# Designing a minibinder for a Pseudomonas DUF2513 domain-containing protein

Target sequence: MLCAWPATMVRMKIHSHGAEDMQRNWDLIRMILLDLEEANGEHRKAEEMPPFPADWVALHMKMMEEGGLIEGNDPGFLSGPPQFFALGLTWKGRELLDSIRAPSVWDKTKGLLKEKGIGLTLDTIKAAVVTVVTQLLKS

Starting binder sequence: MEEIKEKVKERLKKVLKNEEDKKDFEIILKSTIKFLELAKKRGKNLEKSLNFFLKEIYPGKIDKEELERVVKEAFQ

Predicted structure:
Amino acid sequence: MLCAWPATMVRMKIHSHGAEDMQRNWDLIRMILLDLEEANGEHRKAEEMPPFPADWVALHMKMMEEGGLIEGNDPGFLSGPPQFFALGLTWKGRELLDSIRAPSVWDKTKGLLKEKGIGLTLDTIKAAVVTVVTQLLKS
Amino acid sequence: MEEIKEKVKERLKKVLKNEEDKKDFEIILKSTIKFLELAKKRGKNLEKSLNFFLKEIYPGKIDKEELERVVKEAFQ
């Protein structure tokens, strides 16, 4: 059951069919990248990654595949819960993961963007990471 | 790869015979073939990939013995 999850997180929109409109959760995206790296070439079916339910994971994997971060397959069933079968990270996905792998870098990156009122996108995250890492190297 | 695809098609037809399974057969076959093509592109073991995919795409529909048969015969 998925009921408790939205109450404890930033509200996300989930749309059956038309997943391209779903709001991205970048914490979940990072978790998926880490899981696929940990899989070390093994296959992954989208399953629950607490606190995120399996359907959110599948929809995010679909978006990540569309964005070129991972390779995988959506079976395309017309009904039932969304599914996704991931085969691994792309080069682009690994580069993103390398940038945000460390929790301290990731937390500071999100904090910087929030402080400046800038939304999280692939481009803004990458730019913010450069700033965060530069600051850490000067400490 | 084309030989494997034809064997998978033939074996899945024999396993997916009831009315509910027939409705899903084309979807399952198409997605299985696409998954195998992606697996080949990434240098994955195709036998393991097929076994994984069929086990997970339609849980409870293909029992373990039938699954093992489909996979082994596709690669024999």
């Amino acid at each position: 059951m998925l009921c408790a999850w939205p109450a404890t997180m930033v509200r996300m929109k989930i749309h059956s069919h038309g997943a391209e409109d779903m709001q991205r959760n970048w914490d979940l995206i990072r978790m998926i990248l880490l899981d696929l790296e940990e899989a070390n070439g093994e296959h992954r079916k989208a399953e629950e990654m607490p606190p995120f339910p399996a359907d959110w994971v599948a929809l995010h994997m679909k978006m990540m595949e569309e964005g070129g971060l991972i390779e995988g397959n959506d079976p395309g069933f017309l009904s039932g819960p969304p599914q996704f079968f991931a085969l691994g990270l792309t080069w682009k996905g690994r580069e993103l993961l390398d940038s945000i792998r460390a929790p301290s870098v990731w937390d500071k990156t999100k904090g910087l963007l929030k402080e400046k009122g800038i939304g999280l996108t692939l481009d803004t995250i990458k730019a913010a990471v450069v700033t965060v890492v530069t600051q850490l190297l000067k400490s | 790869m084309e030989e494997i695809k034809e064997k998978v098609k033939e074996r899945l037809k024999k396993v997916l015979k009831n009315e509910e399974d027939k409705k899903d057969f084309e979807i399952i076959l198409k997605s299985t073939i696409k998954f195998l093509e992606l697996a080949k592109k990434r240098g994955k073991n195709l036998e393991k990939s097929l076994n994984f995919f069929l086990k997970e795409i339609y849980p409870g529909k293909i029992d373990k013995e039938e699954l093992e048969r489909v996979v082994k015969e596709a690669f024999q």

Every structure and outcome here is a computer prediction, not a laboratory measurement.

## The hydrophobic contacts

With I57M, in the binder's helix 3, predicted binding weakened. The isoleucine had rested against the target's P75, F77 and F85, whereas methionine reached only P75. Losing both aromatic partners probably explained the decline, and the starting design remained the parent sequence.

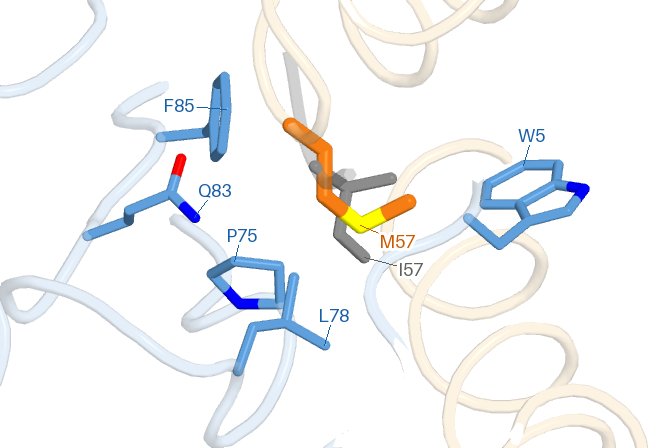
I57M near target P75, L78 and F85, with the old binder laid onto the new pose (old side chain gray, new orange, target residues blue). In every panel, a dashed line is a polar contact in that particular model; some don't hold up in repeat predictions, and the text doesn't count them.

The predicted affinity of the K30E/F35Y/F52L mutant fell sharply, and it could not be placed reliably on the target. In the binder, K30 had lacked a consistent partner, but F35 had touched target H43, F85 and L87, and F52 had covered target H43, R44, K45 and F85. Adding a hydroxyl to one ring while removing the other may have spoiled this shared patch, though no change was isolated.

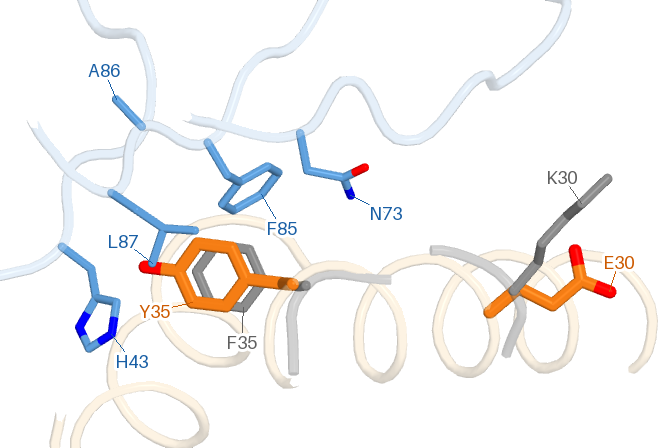
F35Y and K30E, laid onto the earlier pose, with target H43, N73, F85 and L87.

Y58F, in the loop after helix 3, gave a loss in predicted affinity. The binder's tyrosine had only grazed target F77, and phenylalanine made no lasting contact. So small a difference did not readily explain the result.

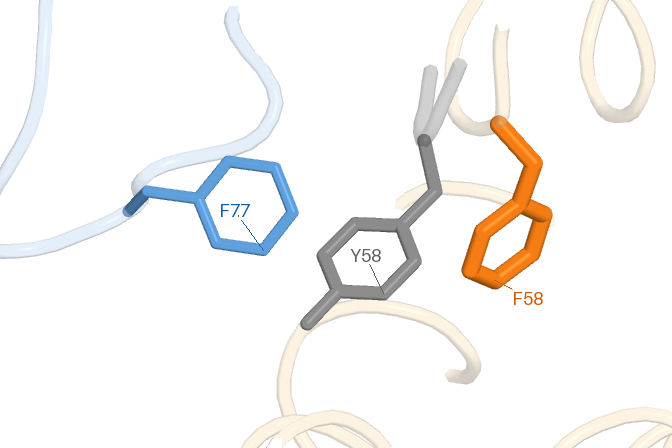
Y58F with target F77.

## Along the target's N73–L78 stretch

The I28T/L38I/I57M mutant was predicted to be an improved binder and became the parent sequence. In helix 2, T28 kept the isoleucine's contact with target F77 and added a hydrogen bond to the backbone of P75. I38 touched target E71 as well as the leucine's partners, G72 and L87. This time M57 reached target P75, F77 and F85, suggesting that its fit depended on its neighbors. No single change could take the credit.

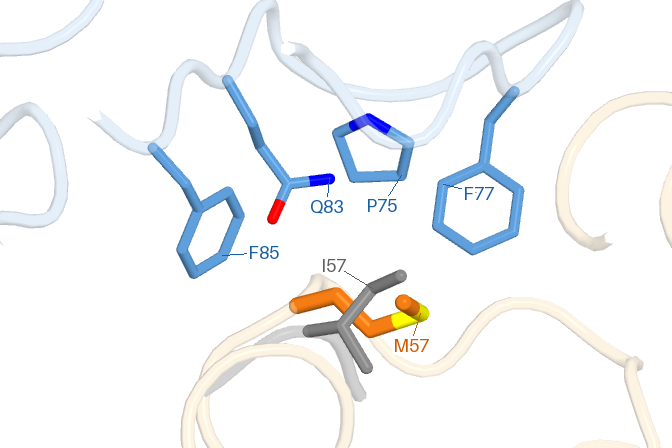
I57M with target P75, F77, Q83 and F85.

With F53Y, in helix 3, computed binding weakened. Tyrosine kept the phenylalanine's contacts with target P75 and F85 and added a hydrogen bond to N73. However, binder T28 lost target F77, and binder M57 lost target F85. Accommodating the hydroxyl on a rigid ring may have cost more in packing than the bond returned.

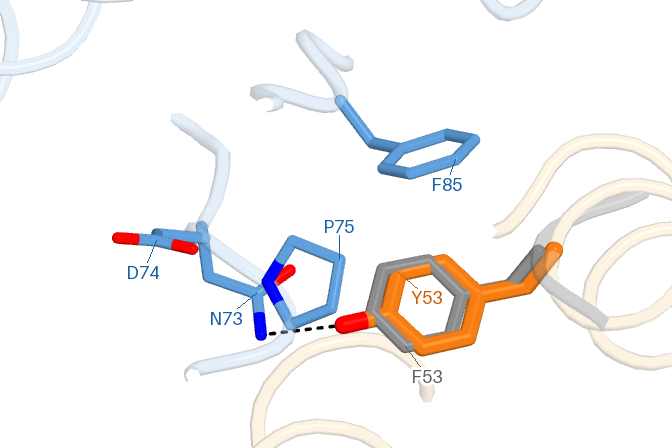
F53Y with target N73, D74, P75 and F85.

The E56D mutant's predicted affinity dropped steeply. The binder's glutamate, in helix 3, had lain against target F85 and hydrogen-bonded through its backbone to K45. Aspartate merely touched K45, and binder T28 and M57 again lost target F77 and F85, respectively. Since the charge was unchanged, the shorter side chain or aspartate's poorer fit in helices was the likely cause.

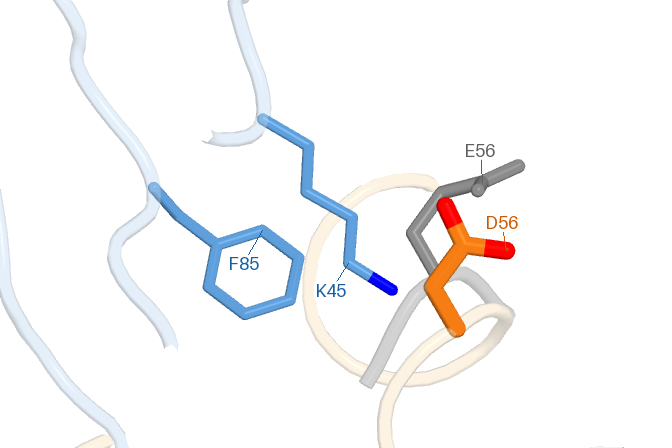
E56D with target K45 and F85.

F53R brought a gain in predicted affinity and was carried into the parent sequence. Arginine gave up the ring's contact with target P75 but stayed against F85, while hydrogen-bonding to N73 and the backbone of D74. Binder K61 also picked up target F77 and S79. Unlike tyrosine, arginine has a flexible stem and several hydrogen-bond donors, which plausibly let it reach these polar groups without disturbing M57.

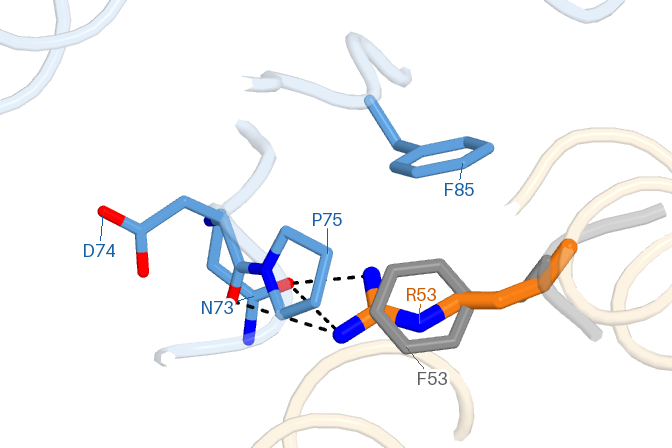
F53R with target N73, D74, P75 and F85.

The I27N mutant emerged as a stronger predicted binder and became the parent sequence. The isoleucine, in helix 2, had touched target G76 and L78; asparagine kept only G76. Nearby, binder T28 lost its hydrogen bond to target P75 but gained contact with G76, while binder F35 and I38 regained target H43 and G72, respectively. The benefit may have come from helix 2 settling differently, since asparagine added no bond of its own.

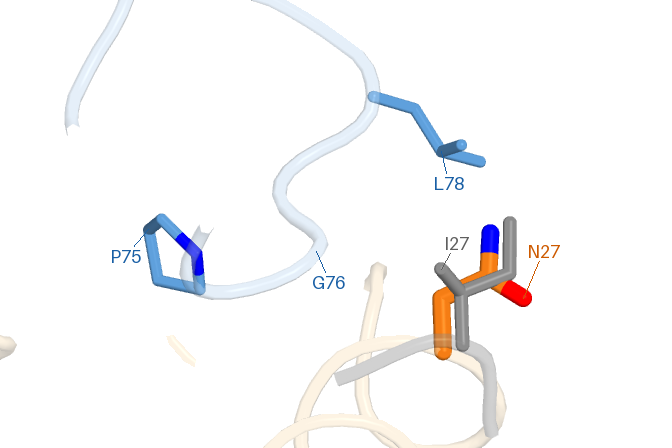
I27N with target P75, G76 and L78.

## The edges of the interface

With K23R, in helix 2, predicted binding held steady. The lysine had hydrogen-bonded to target S79, whereas arginine found no regular partner. That bond apparently contributed little, and the parent sequence kept K23.

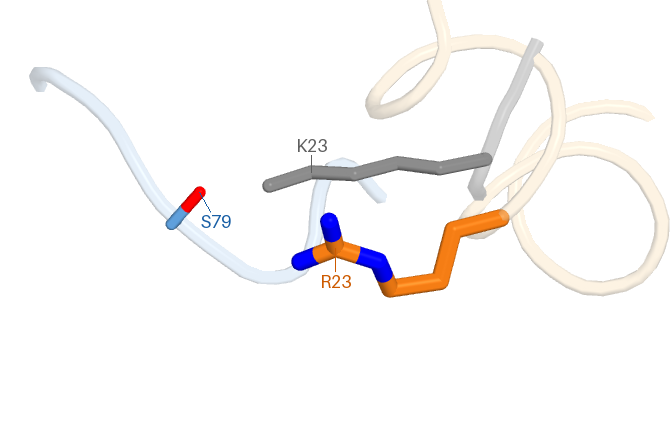
K23R with target S79.

The R42Q mutant's computed affinity was also maintained. The arginine, in helix 2, had formed a salt bridge with target E71, touched L87 and G88, and hydrogen-bonded to the backbones of L87 and L89. Glutamine hydrogen-bonded to E71 and the L87 backbone and still lay against L87. A neutral polar side chain therefore seemed sufficient, although the parent sequence retained R42.

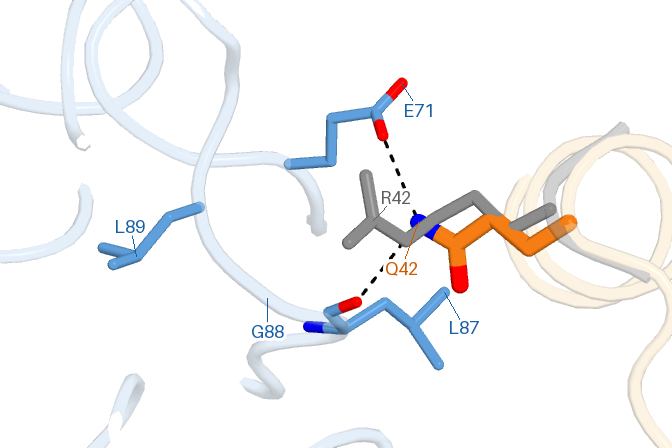
R42Q with target E71, L87, G88 and L89.

Y58R produced a loss in predicted affinity. The binder's tyrosine had touched only target F77; arginine also reached G80, P81 and Q83 and hydrogen-bonded to the backbones of S79 and P81. Meanwhile, binder T28, F35 and I38 lost target G76, H43 and G72, respectively, the very contacts gained with I27N. The extra grip on this target loop may have come at the expense of helix 2.

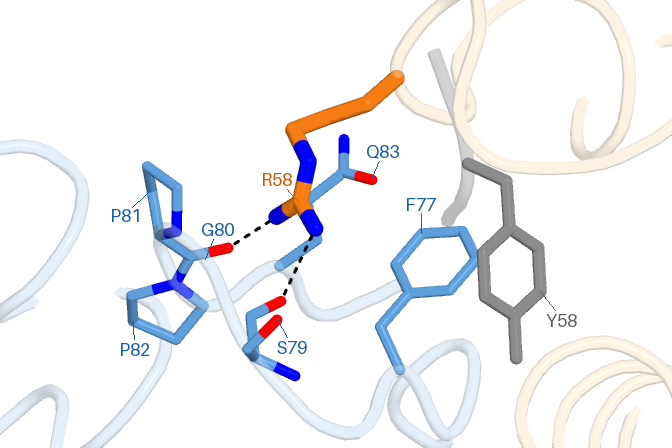
Y58R with target F77, S79, G80, P81 and Q83, the old binder laid onto the new pose.

The K23E/K44H/F52Y mutant behaved as a weaker binder in the prediction. E23 traded the hydrogen bond to target S79 for contact with L78. H44, in a binder loop, kept the lysine's bond to the target's G41 backbone but leaned on H43 instead of G41. Y52 retained target H43 and F85 and hydrogen-bonded to the K45 backbone, but no longer packed against R44 and K45. That reduced coverage was one possible cause among the three changes.

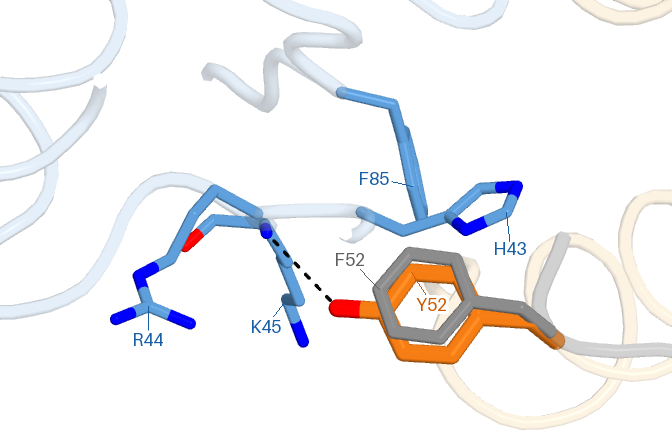
F52Y with target H43, R44, K45 and F85.

With K34A, in helix 2, modelled binding weakened. Both lysine and alanine only brushed target N73, so direct contacts offered no explanation. Binder T28 and F35 again lost target G76 and H43, respectively, hinting at an indirect effect on how the helix sat.

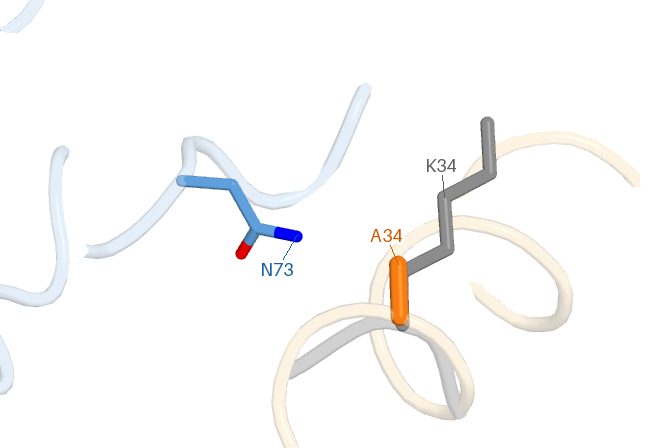
K34A with target N73.

## Around the target's H43 and F85

The F35Y/K48R/E56R mutant's predicted affinity decreased greatly, and no dependable bound structure emerged. Binder F35 had nestled against target H43, N73, F85 and L87, while K48 had scarcely reached H43. E56R put a positive charge where glutamate had met target K45, which could have been repulsive even with the target's acidic E47 nearby. Both mutants containing F35Y fared this way, casting suspicion on the hydroxyl without proving it responsible.

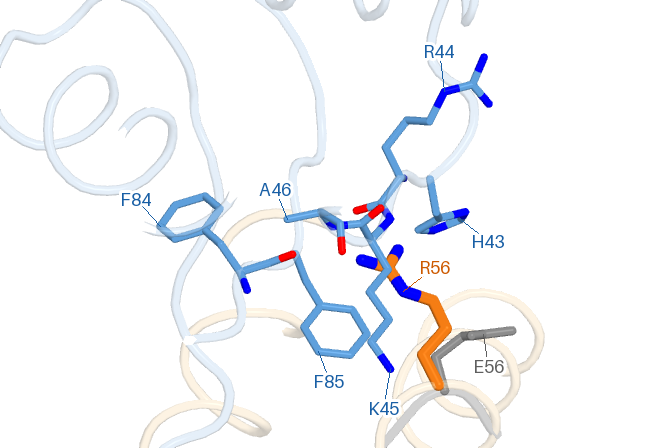
E56R, laid onto the earlier pose, with target H43, R44, K45 and F85.

K34S/F35L/R53N showed a large loss in predicted affinity. Binder S34, like the lysine, hardly met target N73. L35 kept target N73, F85 and L87 but lost H43. N53 lacked the arginine's hydrogen bonds to target N73 and D74 and only skimmed F85. Shortening two central side chains probably left them unable to span the interface, though their shares could not be separated.

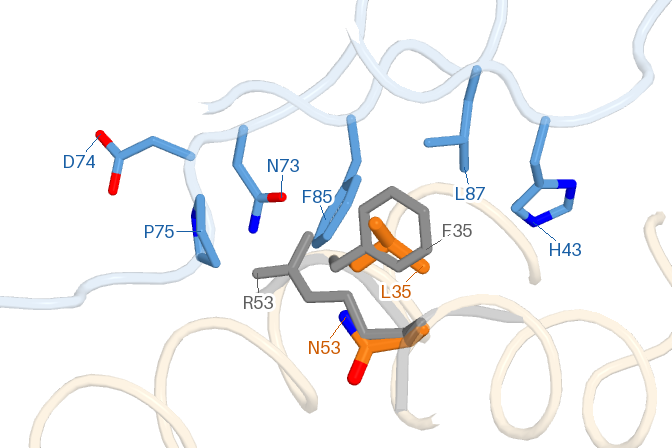
F35L and R53N with target H43, N73, D74, F85 and L87.

The R42Q/K48H/R53A mutant was predicted to be a severely compromised binder, with no trustworthy placement on the target. R42Q had been tolerated alone, and binder K48 had made only marginal contact with target H43. That left R53A as the leading suspect, because alanine cannot reproduce arginine's side-chain hydrogen bonds or reach, but it was not tested alone.

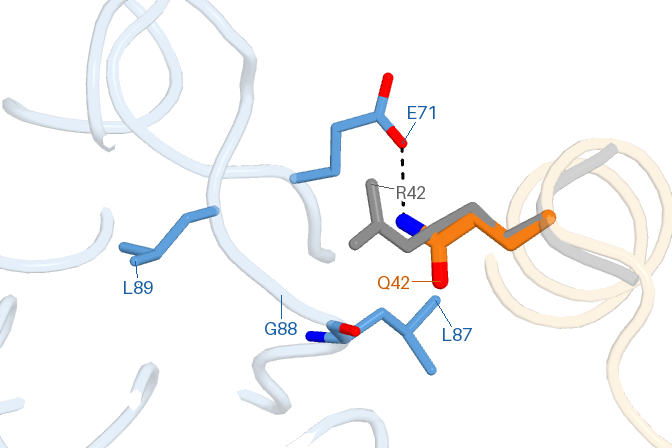
R42Q with target E71, L87, G88 and L89.

## The whole interface

The best design was the last parent sequence, carrying I27N, I28T, L38I, F53R and I57M. Its interface was modelled with confidence, and its predicted binding far exceeded that of the start.

Final binder sequence: MEEIKEKVKERLKKVLKNEEDKKDFENTLKSTIKFLEIAKKRGKNLEKSLNFRLKEMYPGKIDKEELERVVKEAFQ

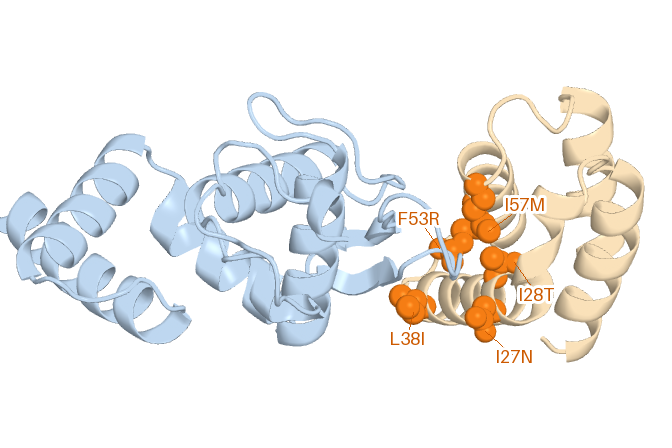
The final complex, with the target pale blue, the binder pale orange and the changed side chains as orange spheres.

## What this target wants from a binder

The predictions favored hydrophobic coverage of the target's H43, F85 and L87, supplied by phenylalanines at binder positions 35 and 52, with I38 alongside. Binder M57 covered target P75, F77 and F85, though methionine was favored only together with T28 and I38.

Around this core, they favored polar side chains of the right length. Binder R53 reached the target's N73 and D74 backbone, supported by binder S31, and glutamate suited position 56 beside target K45 and F85. Small polar residues at binder positions 27 and 28 sat against target G76. Arginine or glutamine served at position 42, facing target E71, and lysine or arginine at position 23.

The predictions argued against aspartate at binder position 56, tyrosine or short side chains at 53, and replacing K34 or Y58. Substitutions at 35 and 52 also fared poorly, although they were tried only in combinations. Extra hydrogen bonds were not favored when they came with lost packing elsewhere.